Designing a nanobody against a dynein light chain

Target, a dynein light chain from Panagrolaimomorpha (possibly one domain of it): MKALTSPTLSSSSTSSTTINDDSIEPRITIKTVETENQKLLYAQQIIRELILSGKREEKDVAAKLKQSFDKTFGGTWHCIVGTSFGANLTHLENSFLYFYVENFAVMIFKCV

Starting binder, a 112-residue nanobody: EVQLVESGGGLVQAGGSLRLSCVASGISISGKFMAWYRQPPGNERDWVATISRWEILYADSVKGRFTVSRDNAKNTLYLQMNSLEPEDTATYYCWDLLDDIWGQGTLVTVSS

This is the structural model for those sequences.
């Protein structure tokens, strides 16, 4: 298992172009990726869909991401979503994602 | 009632092409997050591709060979499969993320 690390922030921006006013693409900032790039892209796609559909409660987002990862990649995944938290955990190799969506931190990982 | 019905599966030679359809009823799929999955014989379901309002993502194993599209007038999601390999043999399913609804699947068999 690998220990959690907290990388320094780097910012990126997205822009809304020629989309109706109800559609705003959320800004995503990557912190740590210890898994295949396709899992990161999948997670980003899921959270964009949740945000656009109005599902923004932290517990509901975490539940949906966890459930989607279980169905898509198998095993038992865990997900933490919040605006401010510390974490110290050990995860399996190749099974950790950490990124921000706007001001929400999203952490997805496997422990066993 | 929301239903997803896949069709277009069959037997095809390696190197061949096939187009799968997923017809939705009870909802509009326009701009909706939809996915294709497959279950090889004796294995768990694998992710194939996702389509959202922003982008289409492919699993690395099918990238460059498979193309997802949708026809809003027919309320139908398509999977165009080219350069088929025996490893692509599976039952193919479509998935509606928000409603968590799967189709019944359509079998694709690729012989060499």
């Amino acid at each position: 298992m690998k220990a959690l690390t907290s990388p320094t922030l780097s910012s990126s921006s997205t822009s809304s172009t020629t989309i109706n006013d109800d559609s705003i693409e959320p800004r995503i900032t990557i912190k740590t990726v210890e898994t295949e790039n396709q899992k990161l892209l999948y997670a980003q796609q899921i959270i964009r869909e949740l945000i656009l559909s109005g599902k923004r409660e932290e517990k509901d987002v975490a539940a949906k991401l966890k459930q989607s990862f279980d169905k898509t990649f198998g095993g038992t995944w865990h997900c933490i979503v919040g605006t401010s938290f510390g974490a110290n955990l050990t995860h399996l190799e190749n099974s950790f994602l950490y990124f921000y969506v706007e001001n929400f931190a999203v952490m997805i990982f496997k422990c066993v | 009632e929301v239903q997803l019905v896949e069709s277009g599966g069959g037997l095809v030679q390696a190197g061949g092409s096939l187009r799968l359809s997923c017809v939705a009823s009870g909802i509009s799929i326009s701009g909706k997050f939809m996915a294709w999955y497959r279950q090889p014989p004796g294995n768990e379901r694998d992710w194939v591709a996702t389509i959202s309002r922003w982008e289409i993502l492919y699993a690395d194993s099918v990238k460059g060979r498979f193309t997802v599209s949708r026809d809003n007038a027919k309320n139908t999601l398509y999977l165009q499969m080219n350069s088929l390999e025996p490893e692509d043999t599976a039952t193919y399913y479509c998935w509606d993320l928000l409603d968590d609804i799967w189709g019944q699947g359509t079998l694709v068999t690729v012989s060499s």

The site is mostly helical, covering target residues from Q38 to S53 and from K64 to F73. Numbering is sequential along each chain, with no antibody scheme. Every structure and binding effect here is computed, and none is measured. Each step makes swaps in the binder's parent sequence, the best design so far, and is compared with it.

What is the verdict on S52R+Y58H: tighter, looser or the same binding?

Prediction: Much looser. In the parent's CDR2, S52 rests against target Q45 and Y58 grazes target Q38. The variant cannot be placed reliably. Arginine may be too bulky at 52, but neither swap is tested alone.

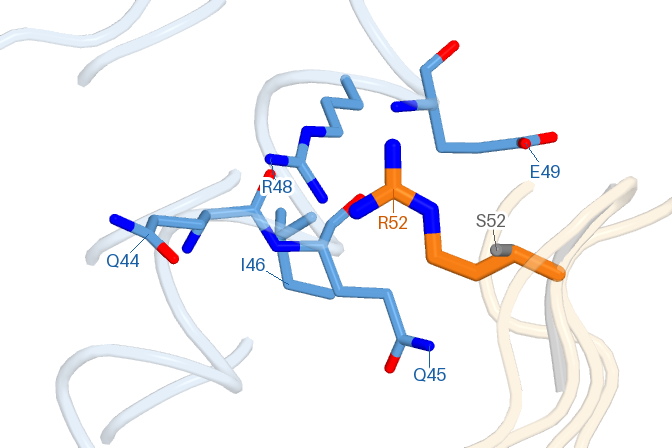
S52R on the parent's pose near target Q45 and R48, with the old side chain gray, the new one orange and target residues blue. Here and below, any dashes link polar atoms that lie close in one sampled model; some don't hold up in repeat predictions, and the text doesn't count them.

Should D100Y be avoided?

Prediction: Yes, binding drops sharply. D100 in CDR3 forms a salt bridge with target K71, and with tyrosine no dependable pose emerges. The lost negative charge, the added bulk or both may be responsible.

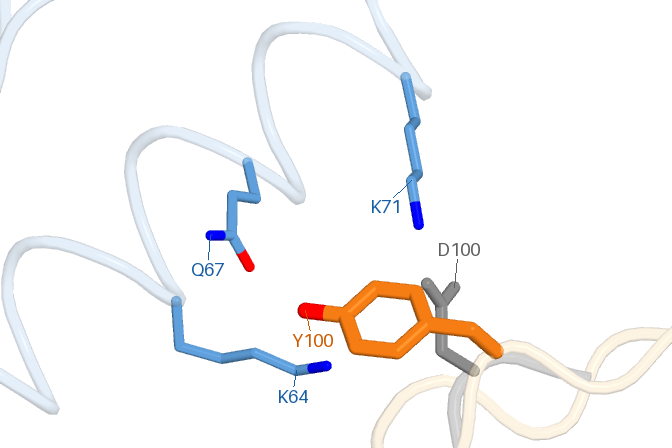
D100Y on the parent's pose, with target K64, Q67 and K71.

Before F33I+L97I goes on an order sheet, does it hurt binding?

Prediction: No, it is essentially neutral. In CDR1, I33 keeps phenylalanine's contacts with target Q45, I46 and E49. In CDR3, I97 keeps target I46 but loses E49 and K64. New packing by binder W47, W95 and L98 may compensate. The parent stays.

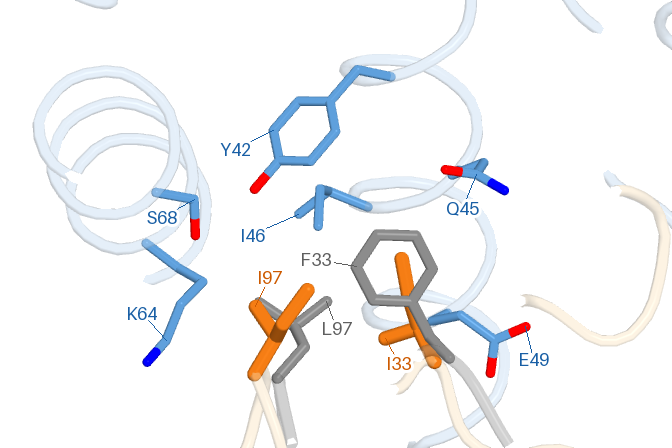
F33I+L97I with target Q45, I46, E49 and K64.

How does T50D+E55M change affinity?

Prediction: It probably raises it. In CDR2, D50 keeps the hydrogen bond to target Q45 but leaves target Y42. M55 gives up a salt bridge with target R48 and a backbone hydrogen bond to Q45, packing against Q45 instead. Binder W54 and L98 also reach target E49, so added packing may outweigh the lost bonds. This becomes the parent.

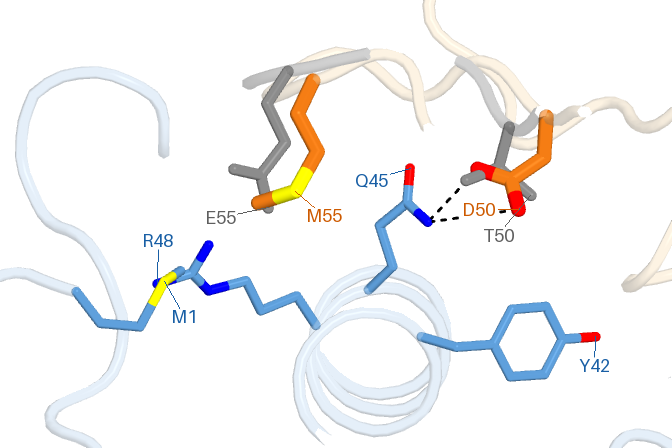
T50D+E55M with target Y42, Q45 and R48.

What does D50T do to the strength of the complex?

Prediction: It strengthens it. Restoring threonine trades a hydrogen bond to target Q45 for packing on target Y42, whose ring plausibly suits a methyl group better than a charge. The new parent differs from the start only by E55M, which isolates methionine as a modelled gain.

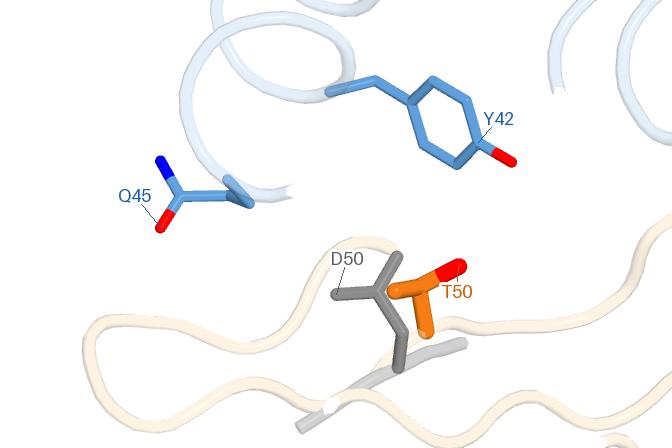
D50T with target Y42 and Q45.

Can you tell whether L97F damages the interface?

Prediction: Yes, binding likely suffers. Phenylalanine keeps leucine's contacts with target I46 and K64 and adds E49 and L50, while binder W54 loses target Q45 and binder L98 loses target K55. With gains and losses mixed, the contacts do not explain the decline. The parent keeps L97.

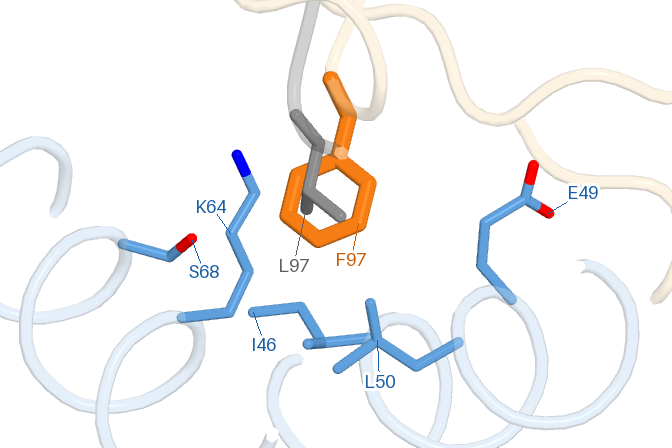
L97F with target I46, E49, L50 and K64.

Is binding tighter, looser or the same with F33H+S52W?

Prediction: Far looser. The parent's F33 lies across target Y42, Q45, I46 and E49, and its S52 hydrogen-bonds to Q45. The variant has no trustworthy pose. Polar histidine may suit that surface poorly, or tryptophan may crowd Q45.

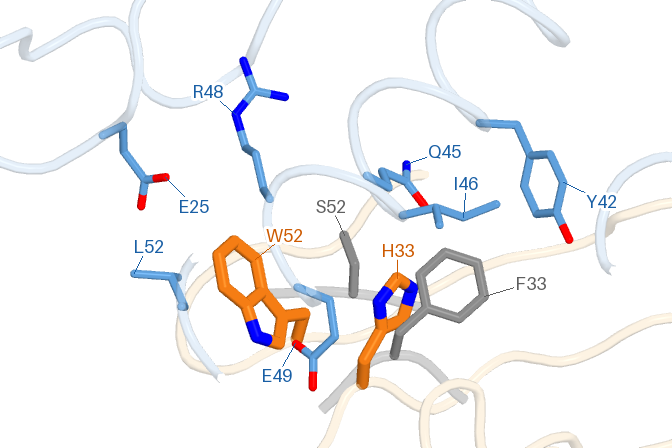
F33H+S52W with target Y42, Q45, I46 and E49.

Is F33Y+M55A a pair to avoid?

Prediction: Yes, binding falls steeply. Y33 hydrogen-bonds to target Y42 instead of packing on it, and loses the backbone bond to target E49. A55 makes a backbone bond to target Q45 but lacks methionine's packing on L41 and Q45. The new bonds seem a poor exchange, though either swap could be responsible.

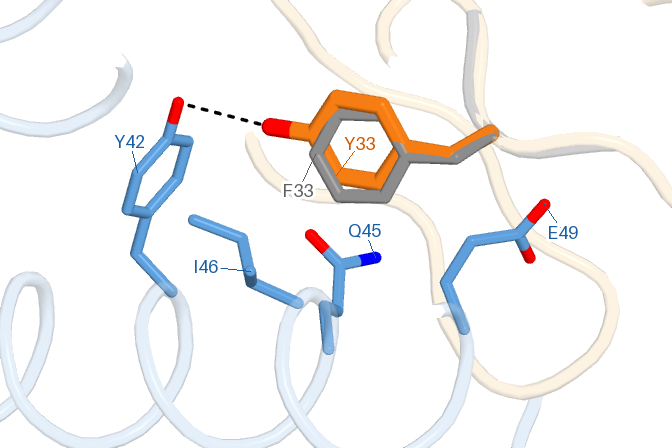
F33Y with target Y42, Q45, I46 and E49, the parent laid onto the new pose.

Before ordering F33W+T50P, should you expect it to hurt binding?

Prediction: Yes, binding suffers badly. Binder F33 and T50 both touch target Y42, and replacing them leaves no credible pose. Tryptophan may overfill the space, or proline, lacking a backbone NH, may disturb the nanobody's strand.

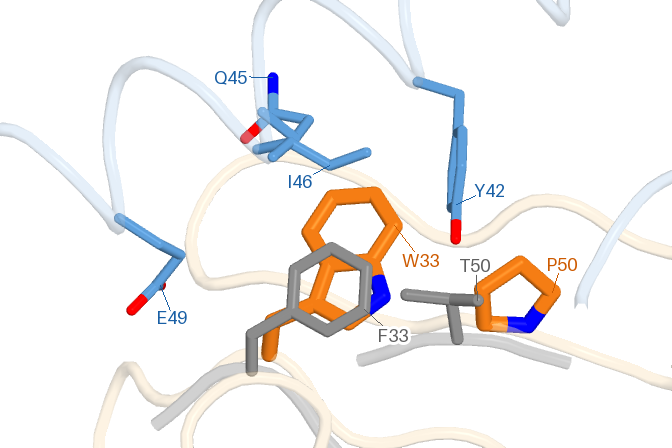
F33W+T50P with target Y42, Q45, I46 and E49.

How does affinity respond to F33Y+M55L?

Prediction: It probably falls a long way. Y33 keeps the ring's packing and hydrogen-bonds to target Y42, but again loses the backbone bond to E49. L55 touches target Q45 yet misses L41. Tyrosine is a suspect shared with F33Y+M55A, but both variants also remove methionine.

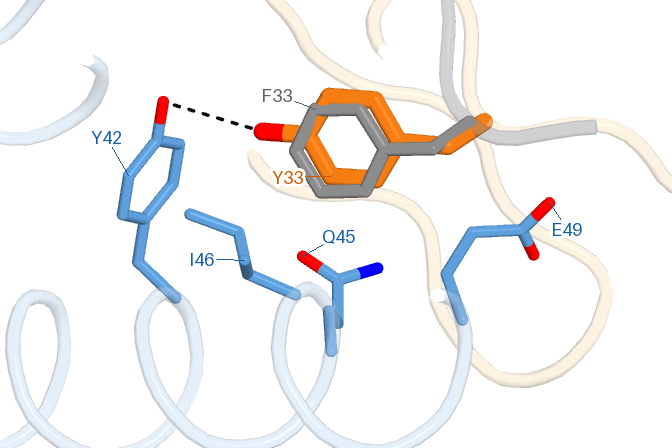
F33Y with target Y42, Q45, I46 and E49.

What does F33L+W54I do to the complex?

Prediction: It weakens it greatly. In CDR2, W54 covers target E25, Q45, R48, E49 and L52, whereas I54 only brushes E25 and R48. L33 also loses target Y42. Losing the broad indole surface is a plausible cause, though it is not isolated.

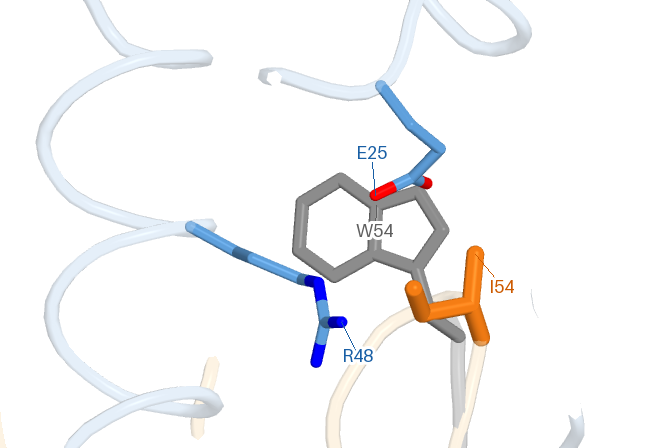
W54I with target E25 and R48, the parent laid onto the new pose.

Would you say S52T+L97F damages the interface?

Prediction: No, it likely benefits binding. T52 keeps serine's hydrogen bond and packing with target Q45, and F97 again adds target E49 and L50. Since L97F alone scores as a loss, S52T makes the difference in this pairing. Its methyl group may steady CDR2, though its unchanged contacts offer no explanation. Both swaps enter the parent.

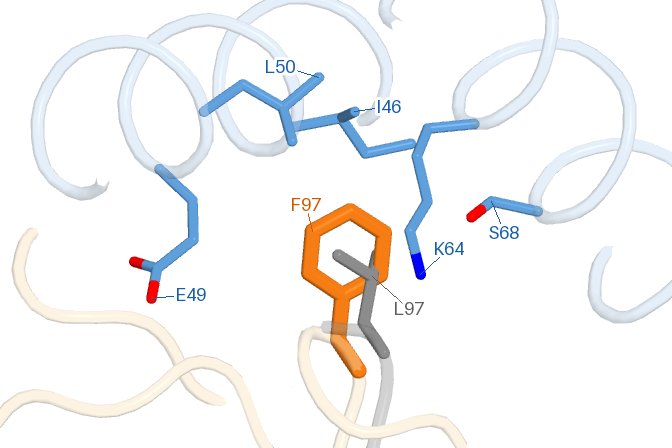
L97F with target I46, E49, L50 and K64.

What is your verdict on F97Y: tighter, looser or the same?

Prediction: Much looser. Tyrosine keeps target E49 and gains a hydrogen bond to S68, but loses I46, L50 and K64. Its hydroxyl probably draws the ring away from a largely nonpolar patch.

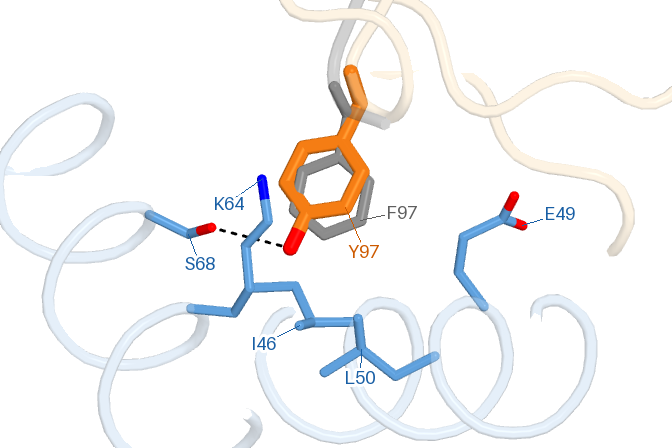
F97Y with target I46, E49, L50, K64 and S68.

Should a designer steer clear of F97D+L98R?

Prediction: Yes, binding drops heavily. D97 forms a salt bridge with target K64 but abandons the ring's packing. Its CDR3 neighbor R98 finds no lasting partner, where leucine touches target E49 and S53. The binder shifts, suggesting that these charges cannot replace the nonpolar contacts.

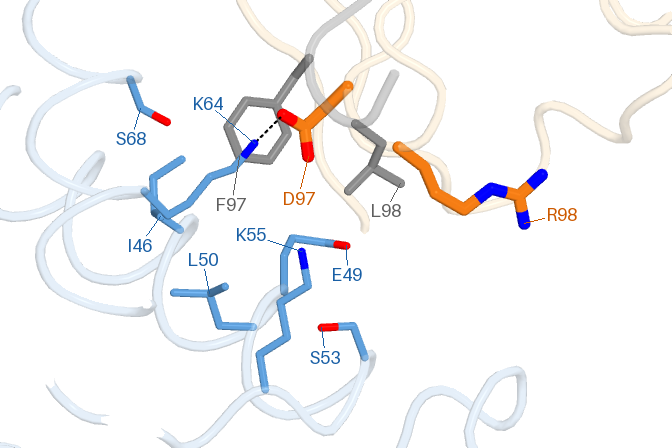
F97D+L98R with target I46, E49, L50, S53 and K64.

Before Y58A is ordered, does it hurt binding?

Prediction: No, it is about neutral. Binder position 58 hydrogen-bonds to target Q38 through its backbone, which alanine does equally, so the ring appears dispensable. The parent keeps Y58.

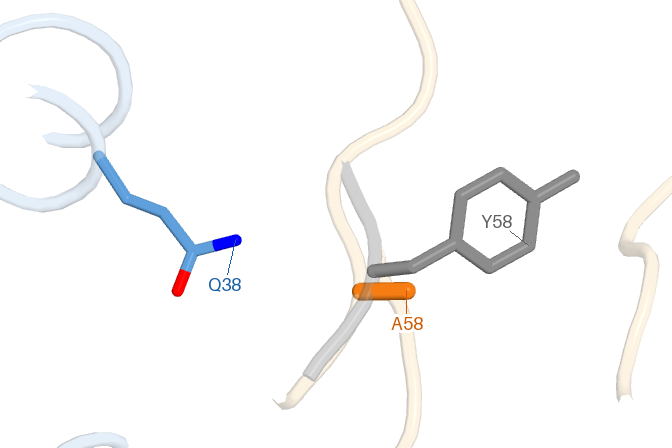
Y58A with target Q38.

How does F33Y+L57Y affect affinity?

Prediction: It probably lowers it greatly. Binder F33 and CDR2's L57 both pack on target Y42, with L57 also touching L41. The variant yields no reliable pose. Two larger, more polar side chains may crowd this area, but their effects cannot be separated.

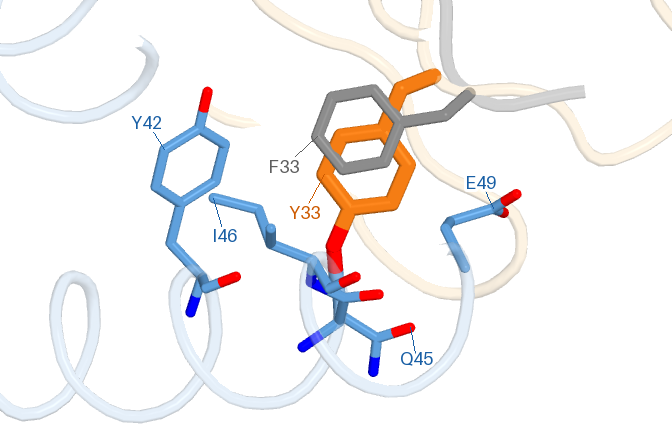
F33Y with target Y42, Q45, I46 and E49.

What happens to the strength of the complex with M55Q+F97L?

Prediction: It weakens markedly. Q55 keeps target Q45 but loses L41. L97 keeps the backbone bond to target K64 and touches S68, but loses I46, E49 and L50 as the binder shifts. Earlier parents tolerate leucine here, so the cause may be polar glutamine or the combination.

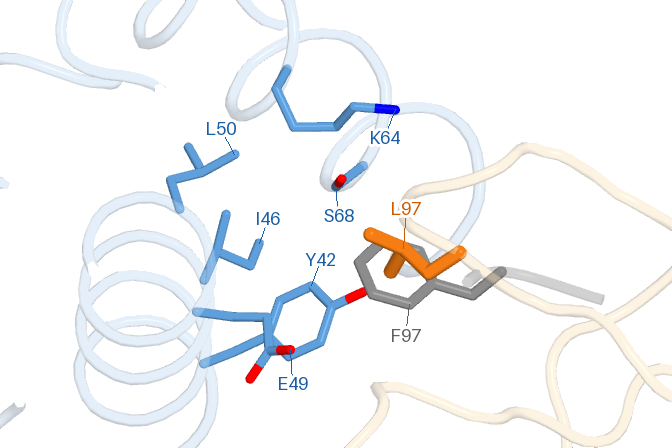
F97L with target I46, E49, L50, K64 and S68.

The best design carries S52T+E55M+L97F and is predicted to bind far better than the start, with a confidently modelled interface.

Final sequence: EVQLVESGGGLVQAGGSLRLSCVASGISISGKFMAWYRQPPGNERDWVATITRWMILYADSVKGRFTVSRDNAKNTLYLQMNSLEPEDTATYYCWDFLDDIWGQGTLVTVSS

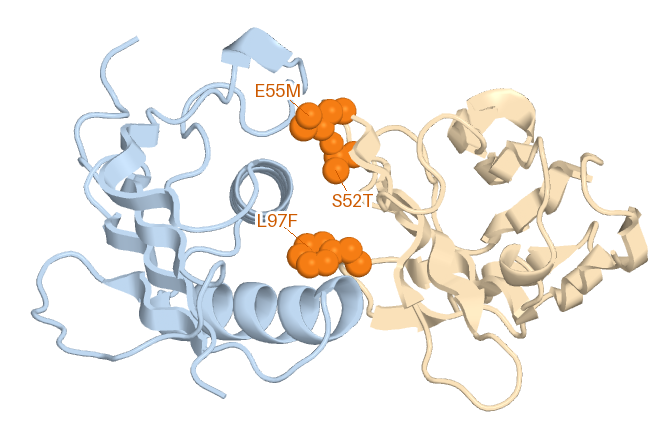
The final complex, with the target pale blue, the binder pale orange and side chains that differ from the start as orange spheres.

The predictions favor nonpolar packing along the target helix from L41 to L52. On the binder, that means methionine at 55 against target L41 and Q45, threonine at 50 against target Y42, and broad tryptophan at 54 over target R48, E49 and L52. Binder 33 is best left as phenylalanine, though isoleucine is tolerated alongside I97. Binder 97 favors a hydrophobic side chain against target I46, with phenylalanine paying off only when paired with T52, a small hydrogen-bonding partner for target Q45. Binder L57 and L98 extend the packing, and acidic D100 pairs with target K71. The side chain at binder 58 seems to matter little.

The clearest swaps to avoid are tyrosine at binder 97 or 100, and aspartate at 50 fares worse than threonine. Bulky residues at 52, polar or larger rings at 33, charges at 97 and 98, and replacements for W54 or M55 are also disfavored, though only on evidence from paired swaps. In these predictions, a new hydrogen bond or salt bridge rarely makes up for lost packing.